User: The target is a DUF3489 domain-containing protein from Hyphomicrobiales.

Target sequence: MPKFTRHQSKTKSLSRKSGGPSLTKTDGLLKLLARPGGATIDELAKAAGWQLHSVRGFLAGHVRKKLGLSLSSEKAPGSDRRYSIK

Starting antibody Fv, with heavy (HC) and light (LC) chains each numbered sequentially: VH: QVQLVQSGAEVKKPGASVKVSCKASGYTSTVYRMHWVRQAPGQGLEWMGETLAILDKITYNEKFKGKATMTRDTSTSTAYMELSSLRSEDTAVYYCTIIYLSYTYEQYWGQGTLVTVSS VL: DIVMTQTPLSLSVTPGQPASISCRSSQSFVDSNGNTFLEWYLQKPGQSPKLLIYKVSNRASGVPDRFSGSGSGTGFTLKISRVEAEDVGVYYCFQSGYSSGTFGGGTKLEIK

In silico complex, binder last:
Amino acid sequence: MPKFTRHQSKTKSLSRKSGGPSLTKTDGLLKLLARPGGATIDELAKAAGWQLHSVRGFLAGHVRKKLGLSLSSEKAPGSDRRYSIK
Amino acid sequence: QVQLVQSGAEVKKPGASVKVSCKASGYTSTVYRMHWVRQAPGQGLEWMGETLAILDKITYNEKFKGKATMTRDTSTSTAYMELSSLRSEDTAVYYCTIIYLSYTYEQYWGQGTLVTVSS
Amino acid sequence: DIVMTQTPLSLSVTPGQPASISCRSSQSFVDSNGNTFLEWYLQKPGQSPKLLIYKVSNRASGVPDRFSGSGSGTGFTLKISRVEAEDVGVYYCFQSGYSSGTFGGGTKLEIK
């Protein structure tokens, strides 16, 4: 009884960590941005282990430019600015 | 190694429905964008719609609104595309393709599912 | 809806010679961030399509540097500096602009 399986291009495991953004950290930040209420820069920085400027670079470069996702932000009085993807 | 494996070929009569599955394996990320694309025999590629999985956001090509329904089951890493009220013009190979939203722009395609609609 | 028009519909190329495929859109699809999500795909005989170029000019992983993309506005070009036998197939441009995606009609490349 024959089976049909088309082979795909081989790729590396996505679990390895390295300098700069990793797939695991990138997924984590995107999940935080996707949740209800989004995330603050400080929350994103803490989650990634990054400096604040690196988080801002990720939002501008990766989220907006590379992925083309809609990034919004809101600031309630007395609260830190929260970022969300839509 | 990432693989998208689609369900097997289907033969349907006009008016029936079909549900094509697309199962992802060999990766740990659930943060992706998925497209569904069809190709009628001897014809070009036609975009049917996309799912932005991280937001549960589905965008249909207007031509397929009401015809196609895209769903997914995250527990099994499987996406589905259901076509209703099938006509002979729906005879095509249906592809799923996934784009990870990670640092590296990597895209993977399923092998295609032939759906044949004939009386 | 954005219409993507490819030319030529087919071409036959001697191995080692260059090839150029054009894709024209009915309107601009530059997004609010200035991105142009224009992609090129190759579908070899009997295979699923594969991504060659993303965002106008970036080669996908594993794509030889003899492939290059260019363009802006409504006009885009895929060039192959030296066609090889494994380049046979149908080439498609694709835009995934604001909210909807559109493939071009395809360009069949053959070896003569």

Advisor: All structures and binding changes here come from a model's predictions for each variant, not from measurements.

User: The first trial combines HC L52V, L55F, Y105F and E106D. What happens?

Advisor: The variant ranks far worse than the starting design. HC Leu55 in CDR-H2 originally rests against the target's Ala34, Ile85 and Lys86, while the other three positions contribute little contact. A rigid phenyl ring may fit that patch poorly, but the variant has no reliable placement, and no single mutation can be blamed.

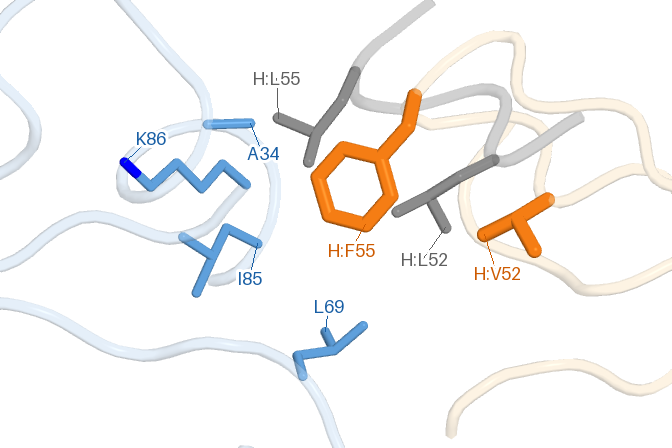
HC L55F and L52V near target Ala34, Leu69, Ile85 and Lys86, with old side chains gray, new ones orange and target residues blue. Here and below, any dashes link polar atoms that lie close in one sampled model; the text follows the consensus of the predictions, so the two can differ.

User: What about HC R33K, L55E and Y105H?

Advisor: These are expected to reduce affinity sharply, and the binding mode becomes uncertain. HC Arg33 and Tyr105 only graze the target in the starting design. One plausible cost is replacing HC Leu55 with a charged group beside the target's nonpolar Ala34 and Ile85, though that change is not isolated.

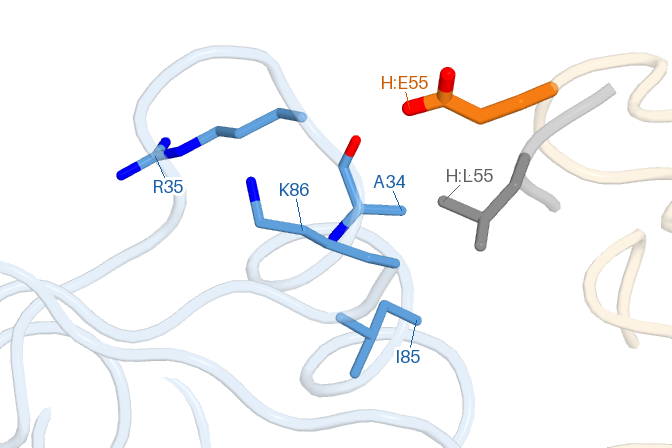
HC L55E laid onto the earlier pose, beside target Ala34, Arg35, Ile85 and Lys86.

User: And HC V31L, I54S, S102N and Y103H?

Advisor: The modelled interaction gets weaker, and the antibody docks differently. HC Val31 sits against the target's Asp27, Leu30 and Lys31, whereas leucine ends up at Leu67. Serine at HC 54 keeps almost none of isoleucine's contact with Leu30, Lys31 and Ala34. In CDR-H3, HC Asn102 loses target Leu23, and HC His103 loses Pro21 and the backbone hydrogen bond to Lys66. Giving up nonpolar contact along the target helix probably contributes.

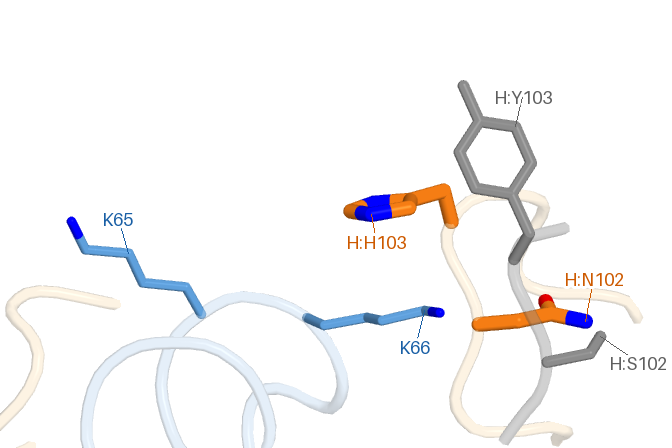
HC Y103H and S102N near target Lys65 and Lys66, with the old binder laid onto the new pose.

User: How does LC D31W fare alone?

Advisor: It ranks much worse. LC Asp31 in CDR-L1 only brushes the target's Gly68, and with tryptophan the complex cannot be placed reliably. So light a contact does not explain the drop. The large ring may crowd the loop, or the negative charge may matter near this basic stretch of target.

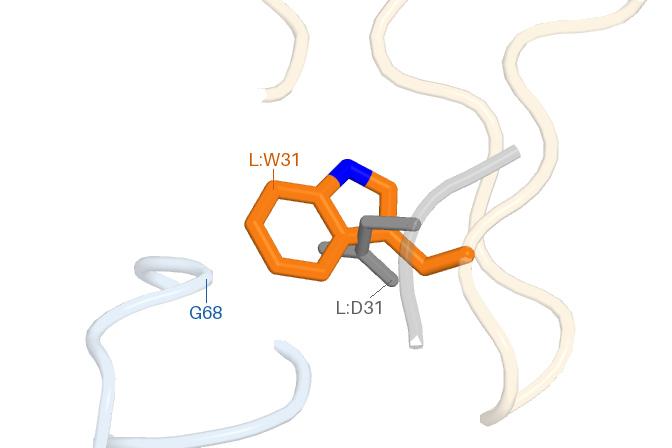
LC D31W laid onto the earlier pose, beside target Gly68.

User: The next trial has HC S29R, HC Y103H and LC N33E.

Advisor: Predicted affinity falls steeply, with no dependable binding mode. All three original residues make hydrogen bonds: HC Ser29 to target Asp27, HC Tyr103 through its backbone to Lys66, and LC Asn33 to the backbone of Arg64. Arginine and glutamate look complementary to the nearby target charges, but charge may not make up for altered geometry. Glutamate also lacks asparagine's side-chain hydrogen bond donor.

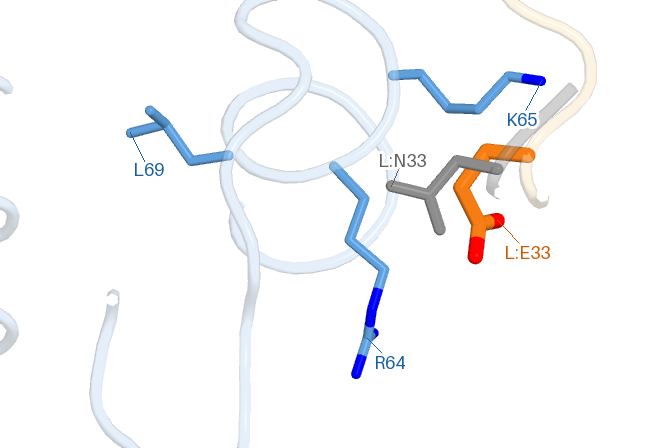
LC N33E laid onto the earlier pose, near target Arg64, Lys65 and Leu69.

User: What do HC T28V, S29N, L52W and Y103Q do?

Advisor: The modelled interaction gets weaker. HC Thr28 and Leu52 have little or no contact to lose, but HC Ser29 bonds to target Asp27, and HC Tyr103 meets Pro21 and Lys66. The variant's position is too uncertain to show what replaces those contacts.

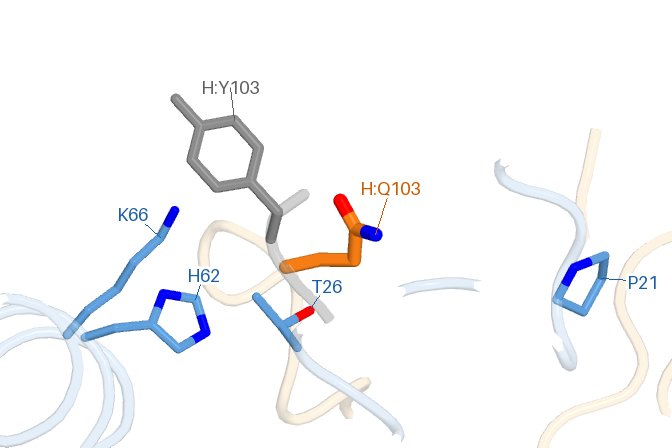
HC Y103Q with target Pro21, Thr26, His62 and Lys66.

User: What about HC E106W?

Advisor: The ranking is essentially unchanged, so the starting design remains the current lead. HC Glu106 in CDR-H3 has no consistent partner, while tryptophan lies against the target's Arg16 as the antibody moves. Aromatic rings often pair well with arginine, but this added contact brings no net predicted benefit.

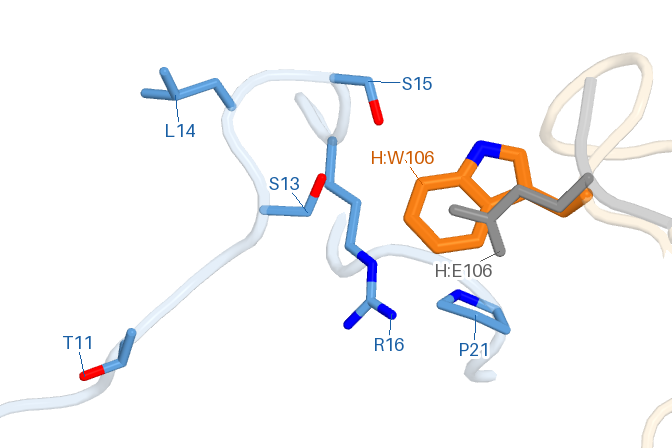
HC E106W with target Thr11, Ser13, Leu14, Ser15, Arg16 and Pro21.

User: And LC N33Q?

Advisor: This is expected to reduce affinity. LC Asn33 rests against target Arg64, bonds to its backbone, and uses its own backbone to bond to Lys65. With glutamine, no trustworthy arrangement emerges. The amide is retained but sits one carbon farther out, suggesting that reach matters here.

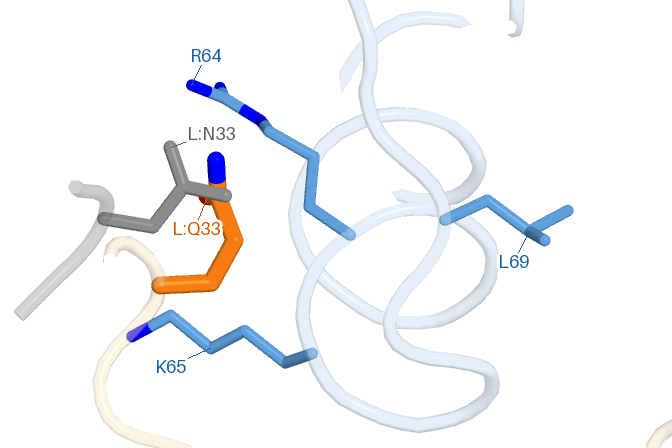
LC N33Q near target Arg64, Lys65 and Leu69.

User: What does HC Y105M do?

Advisor: It is expected to enhance affinity, and the variant becomes the current lead. HC Tyr105 only skims target Lys66, whereas methionine settles against both Lys66 and Leu67. The antibody adjusts, so HC Leu52 gains contact with Leu69 while LC Phe37 loses Leu67. In this version of CDR-H3, a flexible nonpolar chain seems well suited to reaching the leucine and the hydrocarbon stem of the lysine.

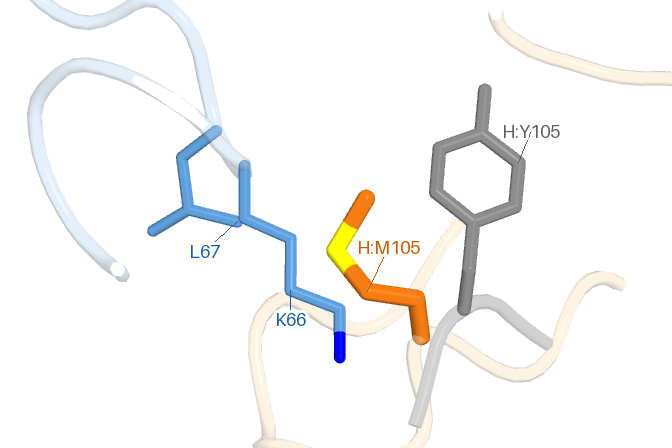
HC Y105M at target Lys66 and Leu67, with the old binder laid onto the new pose.

User: On that background, what about HC R33K, D56N, T104G and M105Y?

Advisor: The combination ranks worse than the current lead. Restoring HC Tyr105 gives up methionine's contacts with target Lys66 and Leu67, and HC Gly104 only grazes Lys66. HC Lys33 and Asn56 have no regular partners. As the antibody moves, HC Ser102 gains a hydrogen bond to Asp27, but HC Tyr103 loses its backbone bond to Lys66. Reduced coverage of Lys66 and Leu67 is a likely cost.

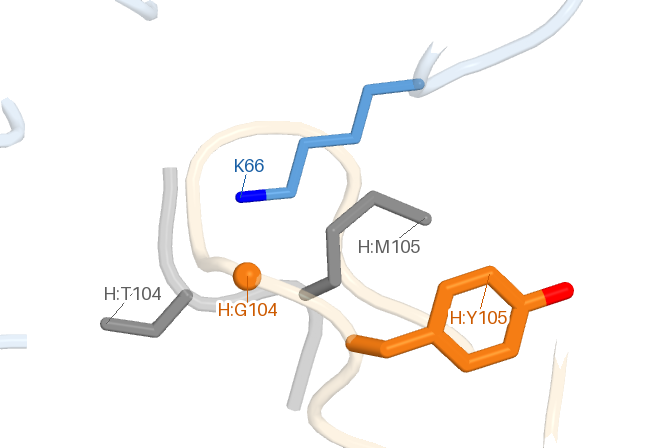
HC M105Y and T104G near target Lys66, with the old binder laid onto the new pose.

User: How about HC Y27P, S29N and S102A?

Advisor: Modelled binding weakens. In the current lead, HC Tyr27 leans on target Leu23, and both it and HC Ser29 hydrogen-bond to target Asp27. Proline makes neither of tyrosine's contacts, and asparagine only brushes the two residues. HC 102 touches lightly before and after. Losing both CDR-H1 bonds to the aspartate plausibly explains the decline.

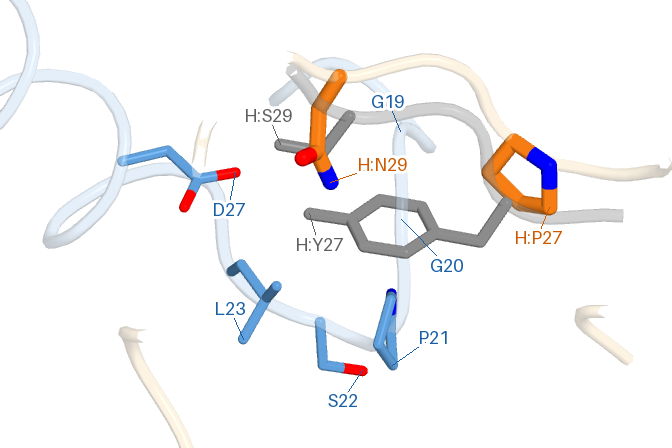
HC Y27P and S29N with target Gly19 through Leu23 and Asp27.

User: And HC L52F, S102Y and Y103M?

Advisor: A large loss of affinity is predicted. HC Phe52 keeps leucine's contact with target Leu69, but CDR-H3 sits differently: HC Tyr102 reaches Leu67 and Leu69, and HC Met103 meets Leu23 and Thr26 in place of bonding to Lys66. HC Leu101 loses Leu67 and its backbone bond to His62, and HC Val31 loses Lys31. The new nonpolar contacts appear to displace more useful ones.

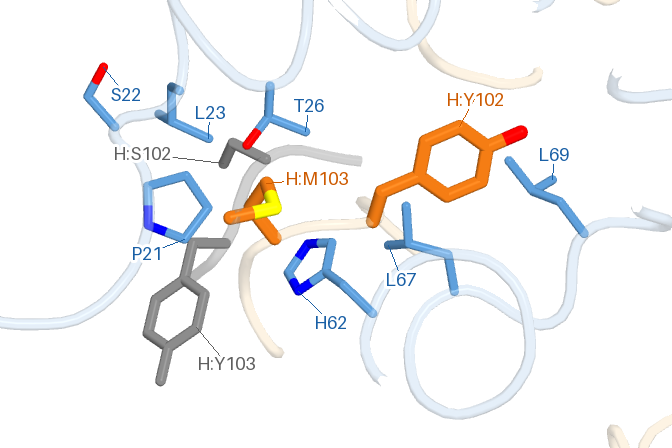
HC Y103M and S102Y with target Pro21, Ser22, Leu23, Thr26, His62, Leu67 and Leu69.

User: What follows from HC R33K and I54L with LC F37H and K55S?

Advisor: The variant ranks worse. HC Leu54 preserves isoleucine's contacts, and HC 33 stays marginal. LC His37 only skims the target's Lys66 and Gly68, which phenylalanine covers, and LC Ser55 loses lysine's hydrogen bond to the Lys65 backbone, presumably being too short. Elsewhere, contacts form with target Phe4 and Lys66 and lapse with Leu23 and Leu69. The light-chain losses are reasonable suspects, though not isolated.

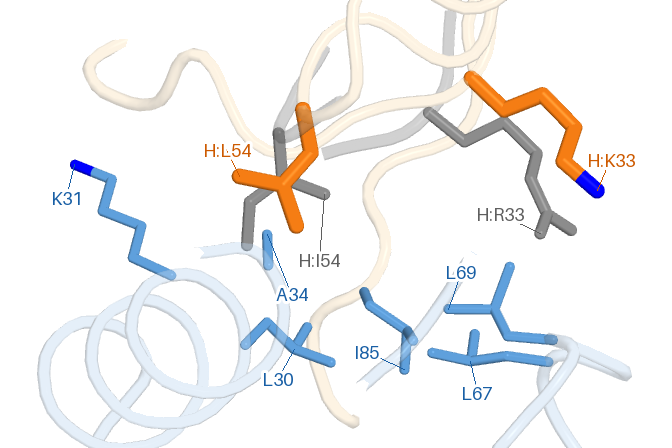
HC I54L and R33K with target Leu30, Lys31, Ala34, Leu67, Leu69 and Ile85.

User: Now take HC Y100H, T104P and M105Y with LC Y98H.

Advisor: The modelled interaction gets stronger, making this the current lead. HC Tyr105 again gives up target Lys66 and Leu67, but HC Pro104 now nestles against both, where threonine had no consistent contact. HC His100 grazes Asp27, and LC His98 has no regular partner. In the adjusted complex, HC Ser102 bonds to Asp27 as HC Ser29 lets go, and HC Tyr27 and Leu52 lose Leu23 and Leu69. Proline may take over methionine's role while stiffening the loop, which glycine could not do, but the four mutations share the credit.

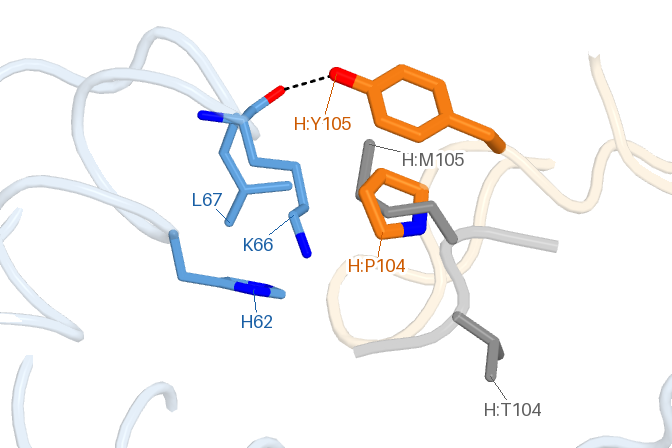
HC T104P and M105Y near target His62, Lys66 and Leu67, with the old binder laid onto the new pose.

User: What about HC I99V on that design?

Advisor: Predicted affinity stays about level, and the mutation is not kept. The antibody moves, but neither side chain at this CDR-H3 position engages the target, so losing one methylene group seems tolerated.

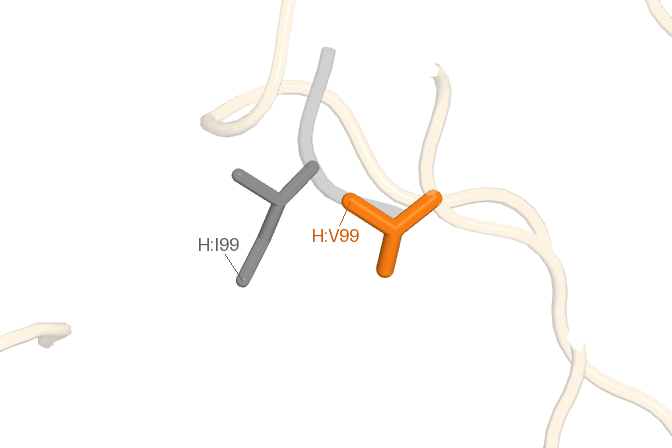
HC I99V, with no target residue close enough to be drawn.

User: And LC N33G?

Advisor: It is expected to reduce affinity. In the current lead, LC Asn33 bonds to the backbones of target Arg64 and Leu69, rests against Arg64, and bonds to Lys65 through its own backbone. Glycine retains none of this, and the antibody repositions. Together with the glutamine result, this suggests the site needs an amide of just asparagine's length.

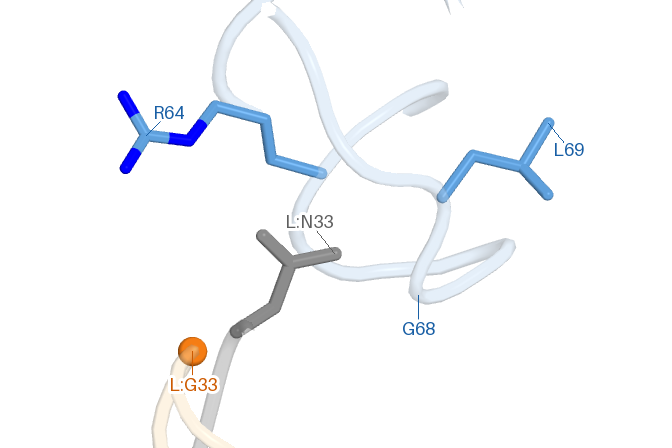
LC N33G near target Arg64, Gly68 and Leu69.

User: How does HC V31Y fare?

Advisor: It ranks worse than the current lead. HC Val31 fits against target Asp27, Leu30 and Lys31, while tyrosine keeps only Asp27 and adds Leu23. The antibody moves, with HC Leu101 gaining Leu30, HC Ser102 bonding to Thr24, and HC Ile54 losing Lys31. As with leucine earlier, the larger side chain leaves valine's spot, suggesting a compact residue fits this helix face best.

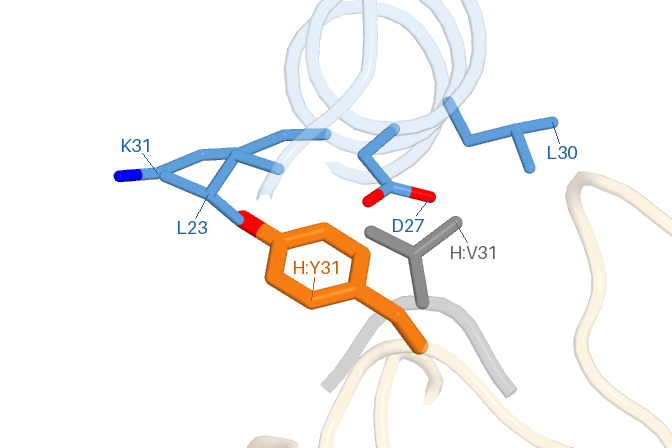
HC V31Y with target Leu23, Asp27, Leu30 and Lys31.

User: What about HC A53S, I99V and H100Y together?

Advisor: They are expected to enhance affinity, and all three are kept. None of the new side chains contacts the target consistently. Instead the antibody resettles: HC Ser29 regains its hydrogen bond to Asp27, HC Thr30 bonds to Lys31 and HC Leu101 reaches Leu30, while HC Ile54 loses Lys31. The effect is probably indirect, through loop positioning. HC I99V is neutral alone, which points toward the other two or the combination.

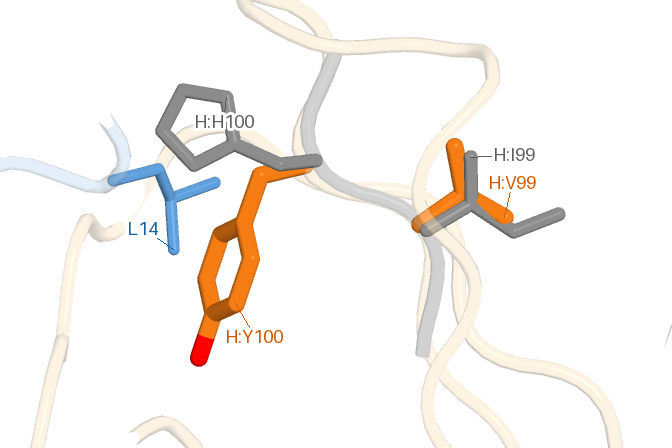
HC H100Y and I99V near target Leu14, with the old binder laid onto the new pose.

User: Which design is best overall?

Advisor: This last one, which ranks far better than the start and has a confidently predicted interface. It carries HC A53S, I99V and T104P and LC Y98H, with HC Tyr100 and Tyr105 restored.

Final sequence: VH: QVQLVQSGAEVKKPGASVKVSCKASGYTSTVYRMHWVRQAPGQGLEWMGETLSILDKITYNEKFKGKATMTRDTSTSTAYMELSSLRSEDTAVYYCTIVYLSYPYEQYWGQGTLVTVSS VL: DIVMTQTPLSLSVTPGQPASISCRSSQSFVDSNGNTFLEWYLQKPGQSPKLLIYKVSNRASGVPDRFSGSGSGTGFTLKISRVEAEDVGVYYCFQSGHSSGTFGGGTKLEIK

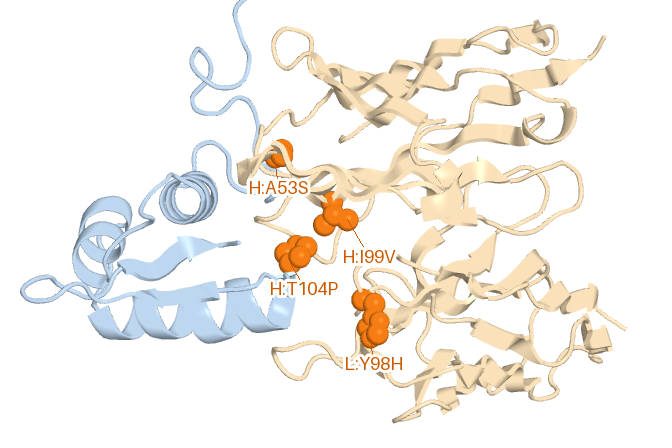
The final complex, with the target pale blue, the binder pale orange and side chains that differ from the start as orange spheres.

User: What does this target want from a binder?

Advisor: The predictions favor modest nonpolar side chains against the target's Leu30, Ala34 and Ile85, supplied by HC Val31, Ile54, Leu55 and Leu101. Nearby, small hydroxyl groups make hydrogen bonds: HC Ser29 and Ser102 to target Asp27, and HC Thr30 to Lys31. The rings of HC Tyr27 and Tyr103 cover Leu14 and Leu23.

Around target Lys66 and Leu67, the predictions favor close nonpolar contact from CDR-H3, through Pro104 in the final design or Met105 earlier, with LC Phe37 alongside. The target's backbone there takes hydrogen bonds from LC Asn33, Asn35 and Lys55 and HC Arg33, while the HC Leu101 backbone bonds to His62.

They disfavor replacing LC Asn33, enlarging HC Val31 and putting tryptophan at LC 31. With less certainty, since these changes come in groups, they also disfavor charge or an aromatic ring at HC 55, bulk at HC 102, and replacing HC Ser29 or Tyr103.